Target, the flagellar export chaperone FliS of Enterococcus italicus: MNYQNAQANYLANQILSASPNRLIELLFENAIKQTKLAEMAVEKQDILAIHTHLIKAQKIVSELQQSLNPEVNPELTNDLEALYEFIYQKLVTANINKESKSIQEAQKLLMELLETWQTIMVQQ

Starting antibody Fv: VH: EVQLQQSGAELVKPGASVKLSCKASGYTSILKRIYWVKQRPGQGPEWIGEILPAIGYTKFNEKFKSKATLTVDKSSSTAYIQLSSLTSEDSAVYYCSSRVYNLLSGSFEEYWGQGTTLTVSS VL: DVVMTQTPKFLLVSAGDRVTITCKASQSISNFLAWYQQKPGQSPKLLIYYASTRYTGVPDRFTGSGYGTDFTFTISAVQAEDLAVYFCQQYNKYPLTFGGGTKLEIK

This is the structural model for those sequences.
Amino acid sequence: MNYQNAQANYLANQILSASPNRLIELLFENAIKQTKLAEMAVEKQDILAIHTHLIKAQKIVSELQQSLNPEVNPELTNDLEALYEFIYQKLVTANINKESKSIQEAQKLLMELLETWQTIMVQQ
Amino acid sequence: EVQLQQSGAELVKPGASVKLSCKASGYTSILKRIYWVKQRPGQGPEWIGEILPAIGYTKFNEKFKSKATLTVDKSSSTAYIQLSSLTSEDSAVYYCSSRVYNLLSGSFEEYWGQGTTLTVSS
Amino acid sequence: DVVMTQTPKFLLVSAGDRVTITCKASQSISNFLAWYQQKPGQSPKLLIYYASTRYTGVPDRFTGSGYGTDFTFTISAVQAEDLAVYFCQQYNKYPLTFGGGTKLEIK
């Protein structure tokens, strides 16, 4: 089994077995992973890899946007929608310009979201 | 914990502008939002608007959209409200407040500044 | 805008009395309603959110109920320290709006 197939099978198995809360955590973790891979691709000047990883990150952020439930708290939903849209646009800008600055801005926000999510889950 | 320290009382002339500050510990929290509220004596509070410091996103009560500008200085963890074209109707106590959400439950913790008294007199 | 109509505007009661304050919303706000206490010279303090959830550290004598448009706030046995203005606030729709307040005085 080659490395790419092993990675794809590992992620698919995690998604299929995850609780709803663990699924959100996995989405944050994988969005961050794609931004790190995109940064490495920028350093190598690998245009196709930059595009590939940033598109994957954009799709994950879009999935996070679609998971919002305004019935929980409409103020929180408003805030998260604004935040995910900002992250999404930074990833788009990074892909257009093939540059690390916008990747790093998106990554920082995603890492803060993941940390906040993990803190809440521990407190349960 | 989050603490909100507001700037001191202001006495200004009609037609001027004023900038009030609200310094918070922990402004780097991504879920923190800063509200601004106006309260005249004997009246209920009025929500002016809010800002998300992490990204600079703002939302306003239409009543205050042309009156107020909200900004943040991340390096000093300070939020600002600028009030323009002041009249006697702008004389009030101005509060900043922060809500910090639990992403899972949608519950929140809430913090208030001590208030800043603005007096607009000719 | 959602108009919050709060009644009564004023209450004079004895210590130990039960107090009831109501807020009516001009349109449904589900349960996204908060109750505040504001003592003279102080900033507002959150007592209840989600219509019925007590905020951290709030005594059991403060309760809230309601859903949709009709909301009730109750103090089961008023204490001297409860002298304040009380107001509701909806957070279902922008702009956020407050009730006009109820001044509570104790004989």
């Amino acid at each position: 089994m080659n490395y790419q197939n092993a990675q794809a099978n590992y992620l698919a198995n995690q998604i299929l077995s995850a609780s709803p809360n663990r699924l959100i955590e996995l989405l944050f973790e994988n969005a961050i992973k794609q931004t790190k891979l995109a940064e490495m691709a920028v350093e190598k000047q690998d245009i196709l890899a930059i595009h590939t990883h940033l598109i994957k990150a954009q799709k994950i952020v879009s999935e996070l946007q679609q998971s919002l439930n305004p019935e929980v708290n409409p103020e929180l939903t408003n805030d998260l929608e604004a935040l995910y849209e900002f992250i999404y646009q930074k990833l788009v800008t990074a892909n257009i310009n093939k540059e690390s600055k916008s990747i790093q801005e998106a990554q920082k926000l995603l890492m803060e979201l993941l940390e906040t999510w993990q803190t809440i889950m521990v407190q349960q | 914990e989050v603490q909100l320290q507001q700037s001191g009382a202001e006495l200004v002339k009609p037609g001027a502008s004023v900038k009030l500050s609200c310094k918070a510990s922990g402004y780097t929290s991504i879920l923190k939002r800063i509200y601004w509220v106006k309260q005249r004596p004997g009246q209920g509070p009025e929500w002016i608007g809010e800002i998300l410091p992490a990204i600079g996103y703002t939302k306003f009560n239409e009543k205050f959209k042309s009156k107020a500008t909200l900004t943040v200085d991340k390096s000093s963890s300070t939020a600002y409200i600028q009030l323009s074209s002041l009249t006697s109707e702008d004389s009030a106590v101005y509060y900043c407040s922060s809500r910090v959400y639990n992403l899972l439950s949608g519950s929140f913790e809430e913090y208030w500044g001590q208030g800043t008294t603005l007096t607009v007199s000719s | 805008d959602v108009v919050m109509t709060q009644t009564p505007k004023f209450l004079l009661v004895s210590a130990g009395d039960r107090v009831t304050i109501t807020c009516k919303a001009s349109q449904s706000i589900s349960n996204f309603l908060a109750w505040y206490q504001q003592k003279p010279g102080q900033s507002p303090k959150l007592l209840i959110y989600y219509a019925s959830t007590r905020y951290t550290g709030v005594p059991d004598r403060f309760t809230g109920s309601g859903y949709g448009t009709d909301f009730t706030f109750t103090i089961s046995a008023v204490q001297a320290e409860d002298l304040a203005v009380y107001f509701c606030q909806q957070y279902n729709k922008y702009p956020l709006t407050f009730g006009g307040g109820t001044k509570l005085e104790i004989k």

The site was mostly helical. Hydrophobic residues, including L80, L83, L109, L113, W117 and I120, lay beside the acidic E75 and D79 and a loop running from P70 to N73. The heavy-chain loops covered the hydrophobic and acidic parts, while the light chain sat mainly around the loop and E75. All structures and binding outcomes here were computed, and none was measured.

Antibody residues carry H: or L: for the heavy or light chain, each numbered sequentially rather than by an antibody scheme. Target residues have no prefix. A script chose the mutations and applied them to the template, the best design so far.

## Variant 1: H:I55P

H:I55, in CDR-H2, rested against A82, L83, F86 and L109. Predicted binding after H:I55P was far worse than that of the template. No reliable complex emerged. Proline has less nonpolar reach and constrains the backbone, so it may have uncovered this patch or distorted the loop.

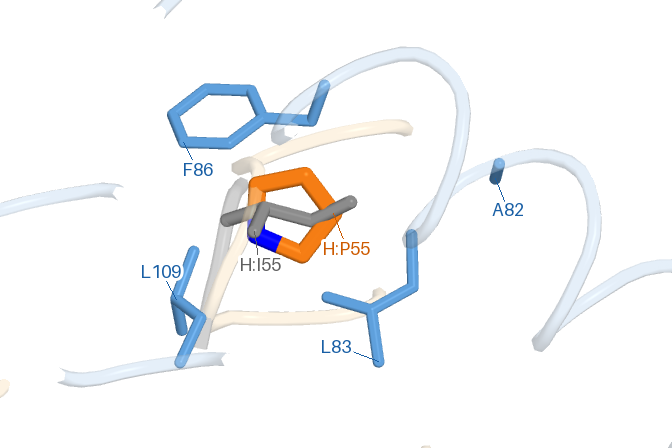
H:I55P overlaid on the earlier pose near A82, L83, F86 and L109, with the old side chain gray, the new one orange and target residues blue. In every panel, a dashed line is a polar contact in that particular model; only those that persist from model to model count as bonds in the text.

## Variant 2: H:L52F

H:L52, also in CDR-H2, lay against D79. The H:L52F variant's computed affinity was far lower than the template's. Its placement on the target was uncertain. A rigid ring may have been too bulky so close to the helix.

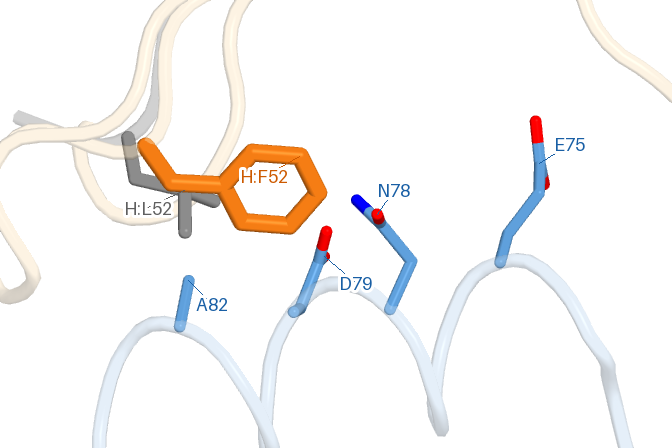
H:L52F overlaid on the earlier pose near E75, N78, D79 and A82.

## Variant 3: H:L104F and L:L96F

H:L104, in CDR-H3, contacted W117, I120 and Q124, while L:L96, in CDR-L3, grazed E75. In simulations, the double variant was predicted to bind less favorably than the template.

H:F104 reached N21 and M121 but left Q124. L:F96 settled against E75 as L:Y91 lost contact with it. Either ring could have disturbed the fit despite the added contacts.

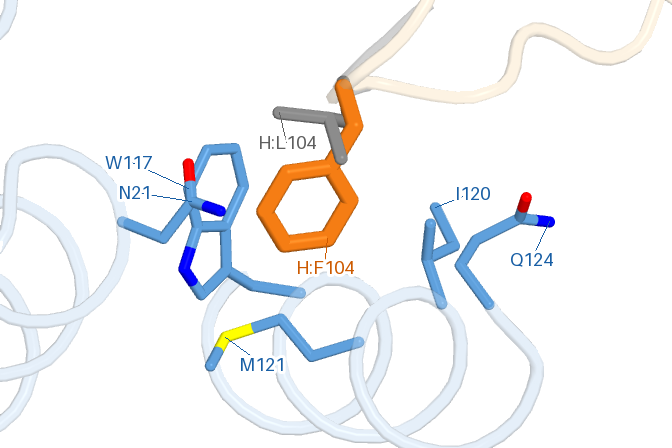
H:L104F with N21, W117, I120, M121 and Q124.

## Variant 4: H:K59Q and L:F32D

H:K59, in CDR-H2, only brushed N78, whereas L:F32, in CDR-L1, covered V72, N73 and P74. Modelled binding after these mutations was much worse than the template's.

No dependable pose was found. Replacing a ring with a carboxylate near an acidic surface was a plausible cause, though the loss of lysine's positive charge could also have mattered.

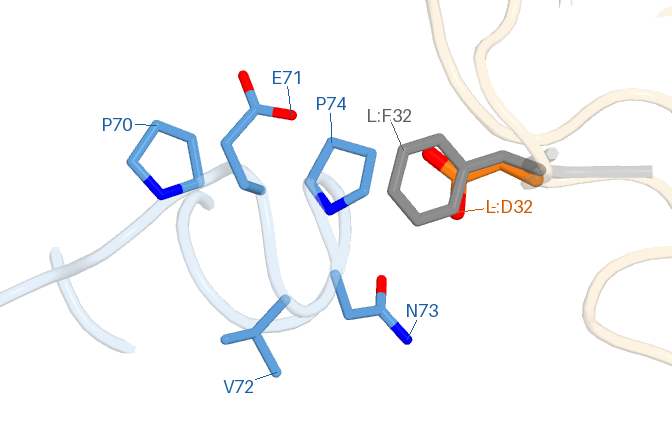
L:F32D overlaid on the earlier pose beside the target's P70 to P74.

## Variant 5: H:Y101S and L:Y50F

H:Y101, in CDR-H3, hydrogen-bonded to E75 and leaned on E75 and L76. L:Y50, in CDR-L2, hydrogen-bonded to the V72 backbone. This variant's predicted affinity was higher than the template's, and it became the new template.

Both hydrogen bonds disappeared. H:S101 kept the L76 contact, L:F50 hardly reached V72, and H:L52 gained L83. The smaller serine may have let the heavy chain seat better, but neither mutation was tested alone.

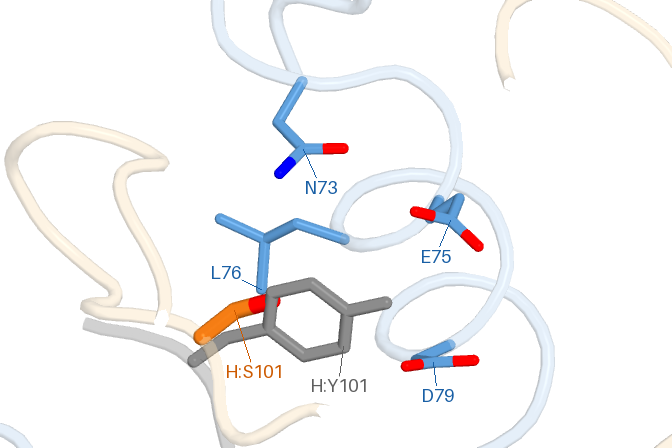
H:Y101S with N73, E75, L76 and D79.

## Variant 6: H:Y35H

H:Y35, in CDR-H1, had no lasting contact with the target. The H:Y35H variant was computed to bind about as favorably as the template, and it was not kept.

The histidine hydrogen-bonded to E75, and H:R33 added packing against D79. Since E75 already had charged partners, another polar bond may only have repaid the cost of displacing water.

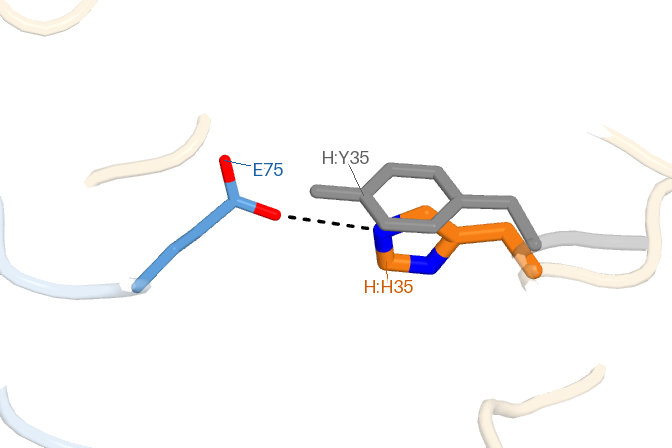
H:Y35H with E75.

## Variant 7: H:N102R and L:Y91N

H:N102, in CDR-H3, touched I120, and L:Y91, in CDR-L3, lay against E75. Binding after the pair was predicted to be far worse than the template's.

The complex could not be modelled with confidence. Arginine brought a long, charged side chain toward a hydrophobic residue, and asparagine removed the ring beside E75. Either could have been responsible.

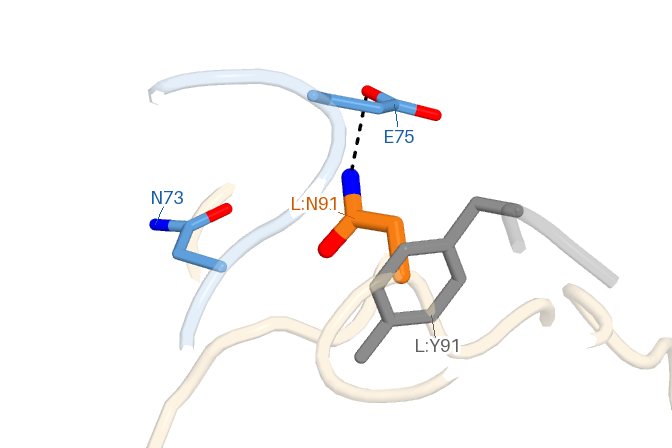
L:Y91N with N73 and E75.

## Variant 8: H:S105P and L:Y91G

H:S105, in CDR-H3, skimmed V72, and L:Y91 again started against E75. The variant's expected affinity fell far below the template's.

It had no well-defined pose. Proline may have bent CDR-H3 next to H:G106, whose backbone bonded to N73, while glycine probably left a gap where the tyrosine had been.

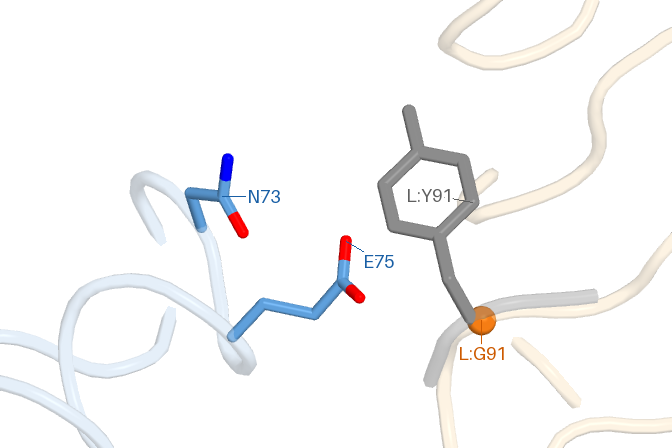
L:Y91G overlaid on the earlier pose near N73 and E75.

## Variant 9: H:I55Y and H:F108R

H:I55 occupied the patch formed by A82, L83, F86 and L109, and H:F108, in CDR-H3, made glancing contact with N73. In simulations, this variant was predicted to bind much less favorably than the template.

No convincing arrangement appeared. Together with H:I55P, this suggested that the patch suited a medium-sized aliphatic side chain, although H:F108R could have disrupted its own loop.

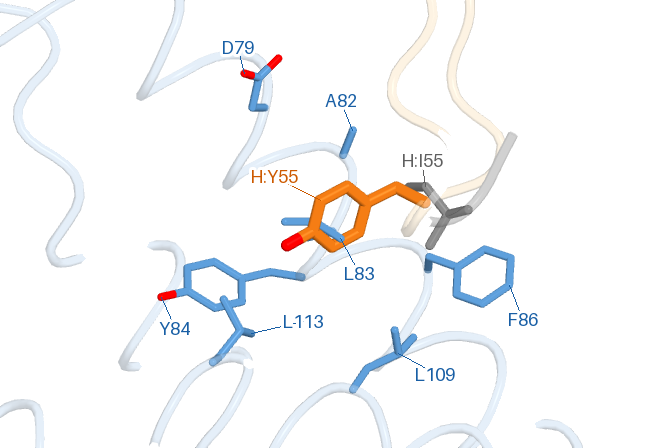
H:I55Y overlaid on the earlier pose near A82, L83, F86, L109 and L113.

## Variant 10: H:L104G and L:F32Y

In this template, H:L104 contacted I120 and Q124, and L:F32 contacted E71, V72 and P74. Computed binding after both mutations was far worse than the template's.

H:G104 retained only a faint contact with I120. L:Y32 hydrogen-bonded to the E71 and V72 backbone and lay along V72, N73 and P74, while H:L31 gained L80 and H:L103 gained L76. Losing leucine's nonpolar surface could have hurt, but this pair alone could not show that.

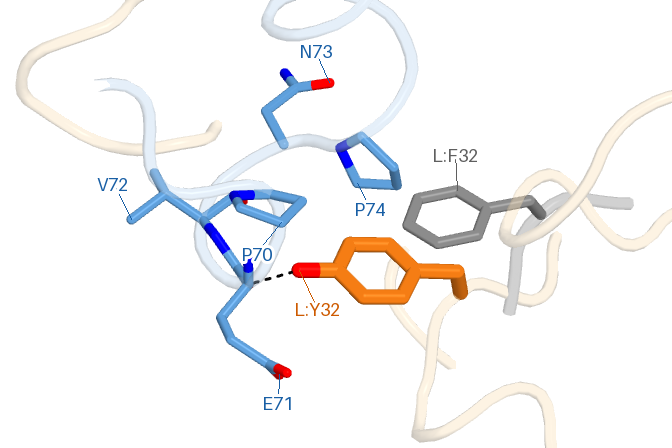
L:F32Y, made together with H:L104G, beside the target's P70 to P74.

## Variant 11: L:F32Y

This time only L:F32, lying on E71, V72 and P74, was changed. The variant's predicted affinity was far lower than the template's.

The same backbone hydrogen bonds formed. H:L103 gained L76 but lost T116, and H:L104 gained M121. The added hydroxyl was thus enough for a large predicted loss, so variant 10 said little about H:L104G. The contacts gave no clear explanation, though accommodating the hydroxyl may have shifted the antibody.

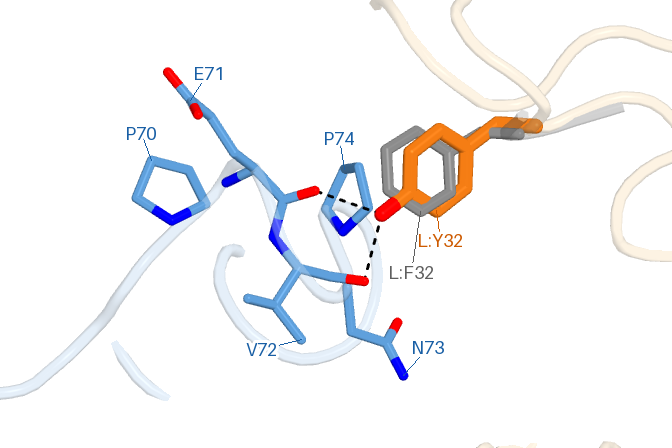
L:F32Y alone beside the target's P70 to P74.

## Variant 12: H:L103F

H:L103, in CDR-H3, sat among L80, T116, W117 and I120. In simulations, the H:L103F variant was predicted to bind more favorably than the template, which it replaced.

Phenylalanine kept those contacts and also reached F28 and L113, while H:L31 gained L80. The larger ring probably filled a hydrophobic pocket that leucine had only partly occupied.

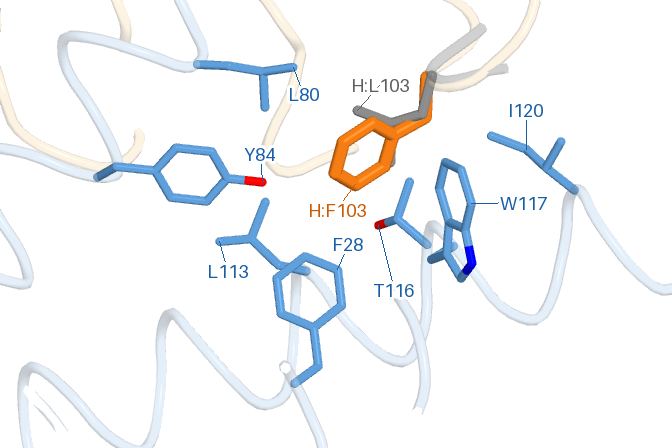
H:L103F with F28, L80, L113, T116, W117 and I120.

## Variant 13: H:L104D and L:Y91F

H:L104 lay on W117, I120 and Q124, and L:Y91 on E75. Predicted binding after these mutations was worse than the template's.

H:D104 kept I120 and hydrogen-bonded to Q124 but lost W117, while L:F91 stayed against E75. A charge was probably a poor substitute for leucine on this largely nonpolar surface, though the missing tyrosine hydroxyl may have contributed.

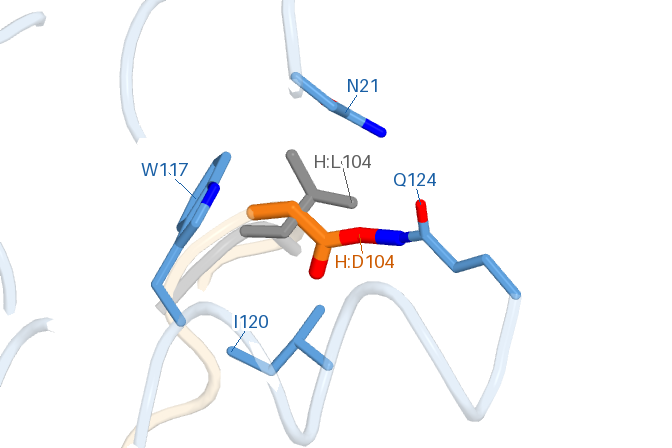
H:L104D with N21, W117, I120 and Q124.

## Variant 14: H:Y57F and L:Y91D

H:Y57, in CDR-H2, rested on A82, and L:Y91 on E75. This variant's modelled affinity was much lower than the template's.

Its pose was unresolved. Aspartate next to E75 would be expected to repel it, making L:Y91D the likelier cause. Every variant lacking a ring at this position had lost its pose, although each carried a second mutation.

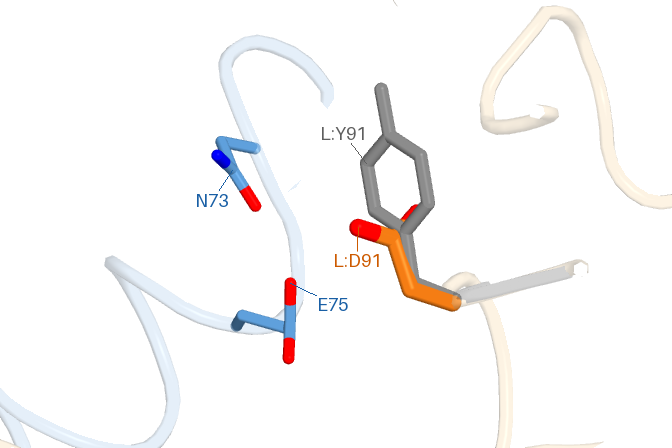
L:Y91D overlaid on the earlier pose near N73 and E75.

## Variant 15: H:Y57M and H:R99K

H:Y57 touched A82, while H:R99, in CDR-H3, lay against E75 and formed a salt bridge with it. This variant was computed to bind about as favorably as the template, which was retained.

Methionine still touched A82, and lysine kept the salt bridge without the packing. L:Y94 lost a hydrogen bond to N78. Nonpolar contact at H:57 and a positive charge at H:99 appeared to suffice.

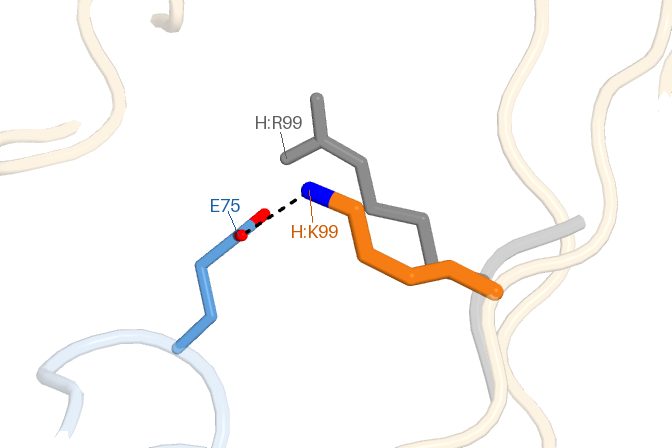
H:R99K with E75.

## Variant 16: H:N102S and H:F103L

H:N102 touched I120, and H:F103 occupied the pocket reaching to F28 and L113. Computed binding after both mutations was far worse than the template's.

H:S102 only grazed L76 and I120, and the restored leucine no longer reached F28 or L113. This agreed with variant 12 on the value of the ring, and serine may have deepened the loss.

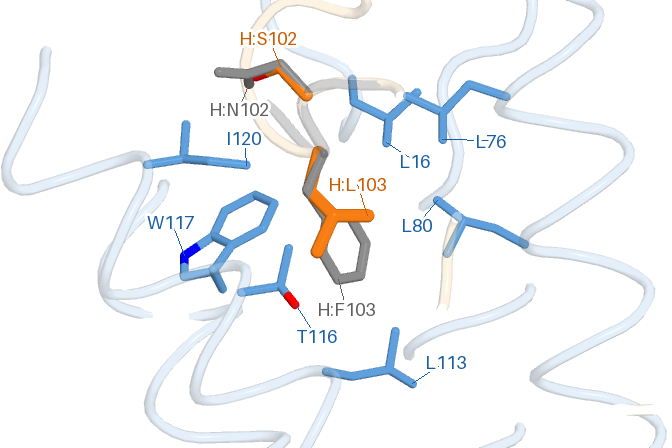
H:F103L and H:N102S, with the old binder overlaid on the new pose, near L76, L80, L113, T116, W117 and I120.

## Variant 17: H:R33Y

H:R33, in CDR-H1, lay against E75 and formed salt bridges with E75 and D79. The H:R33Y variant's predicted affinity was far lower than the template's.

No trustworthy complex was obtained. Neutral tyrosine could not balance the acidic pair, and its presence in place of arginine probably also left the nearby H:E50 facing them with less compensation.

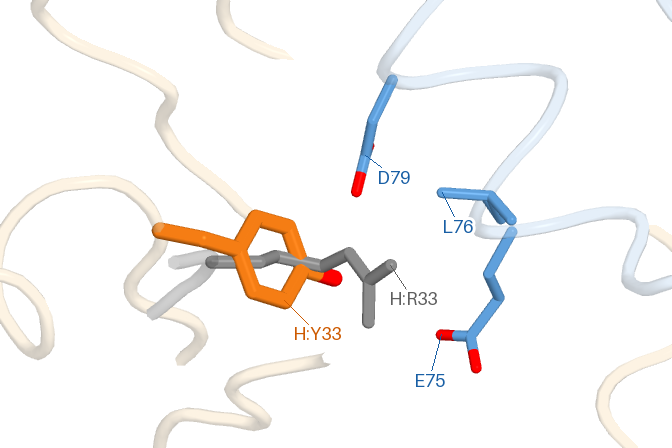
H:R33Y overlaid on the earlier pose near E75, L76 and D79.

## The final design

The best design was variant 12, carrying H:Y101S, H:L103F and L:Y50F. It was predicted to bind far better than the starting antibody, with moderate confidence in the modelled interface.

Final sequence: VH: EVQLQQSGAELVKPGASVKLSCKASGYTSILKRIYWVKQRPGQGPEWIGEILPAIGYTKFNEKFKSKATLTVDKSSSTAYIQLSSLTSEDSAVYYCSSRVSNFLSGSFEEYWGQGTTLTVSS VL: DVVMTQTPKFLLVSAGDRVTITCKASQSISNFLAWYQQKPGQSPKLLIYFASTRYTGVPDRFTGSGYGTDFTFTISAVQAEDLAVYFCQQYNKYPLTFGGGTKLEIK

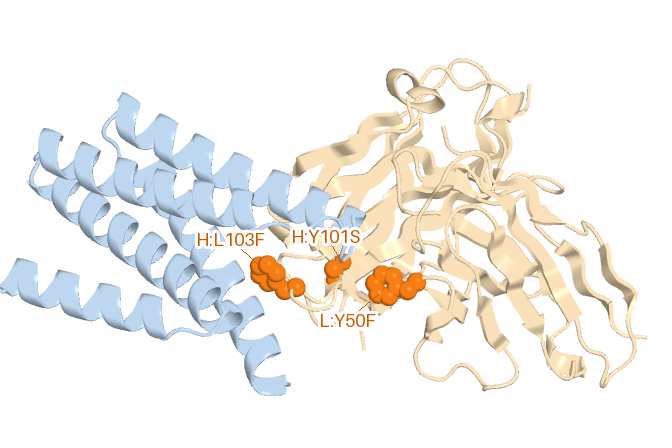
The final complex, with the target pale blue, the binder pale orange and side chains differing from the start as orange spheres.

## What the target wants

The predictions favored well-fitted nonpolar side chains on the helices. The clearest case was phenylalanine at H:103, in the pocket lined by F28, L80, L113, T116, W117 and I120. Isoleucine suited H:55, and leucine suited H:52 and, less certainly, H:104. H:I30 and H:L31 also covered this surface but were never varied.

At E75 and D79, the models favored positive charge, with arginine at H:33 and either arginine or lysine at H:99. Nearby, they preferred phenylalanine at L:32 and, on evidence from paired mutations, a ring at L:91. Serine at H:101 and phenylalanine at L:50 were favored as a pair.

The predictions argued against proline at H:55, a bulky ring at H:52, a hydroxyl on L:F32 and, more tentatively, new carboxylates at the interface. Extra hydrogen bonds were no guide to improvement: the variants that added them at the mutated positions were predicted to bind no better, while one that gave them up came out ahead.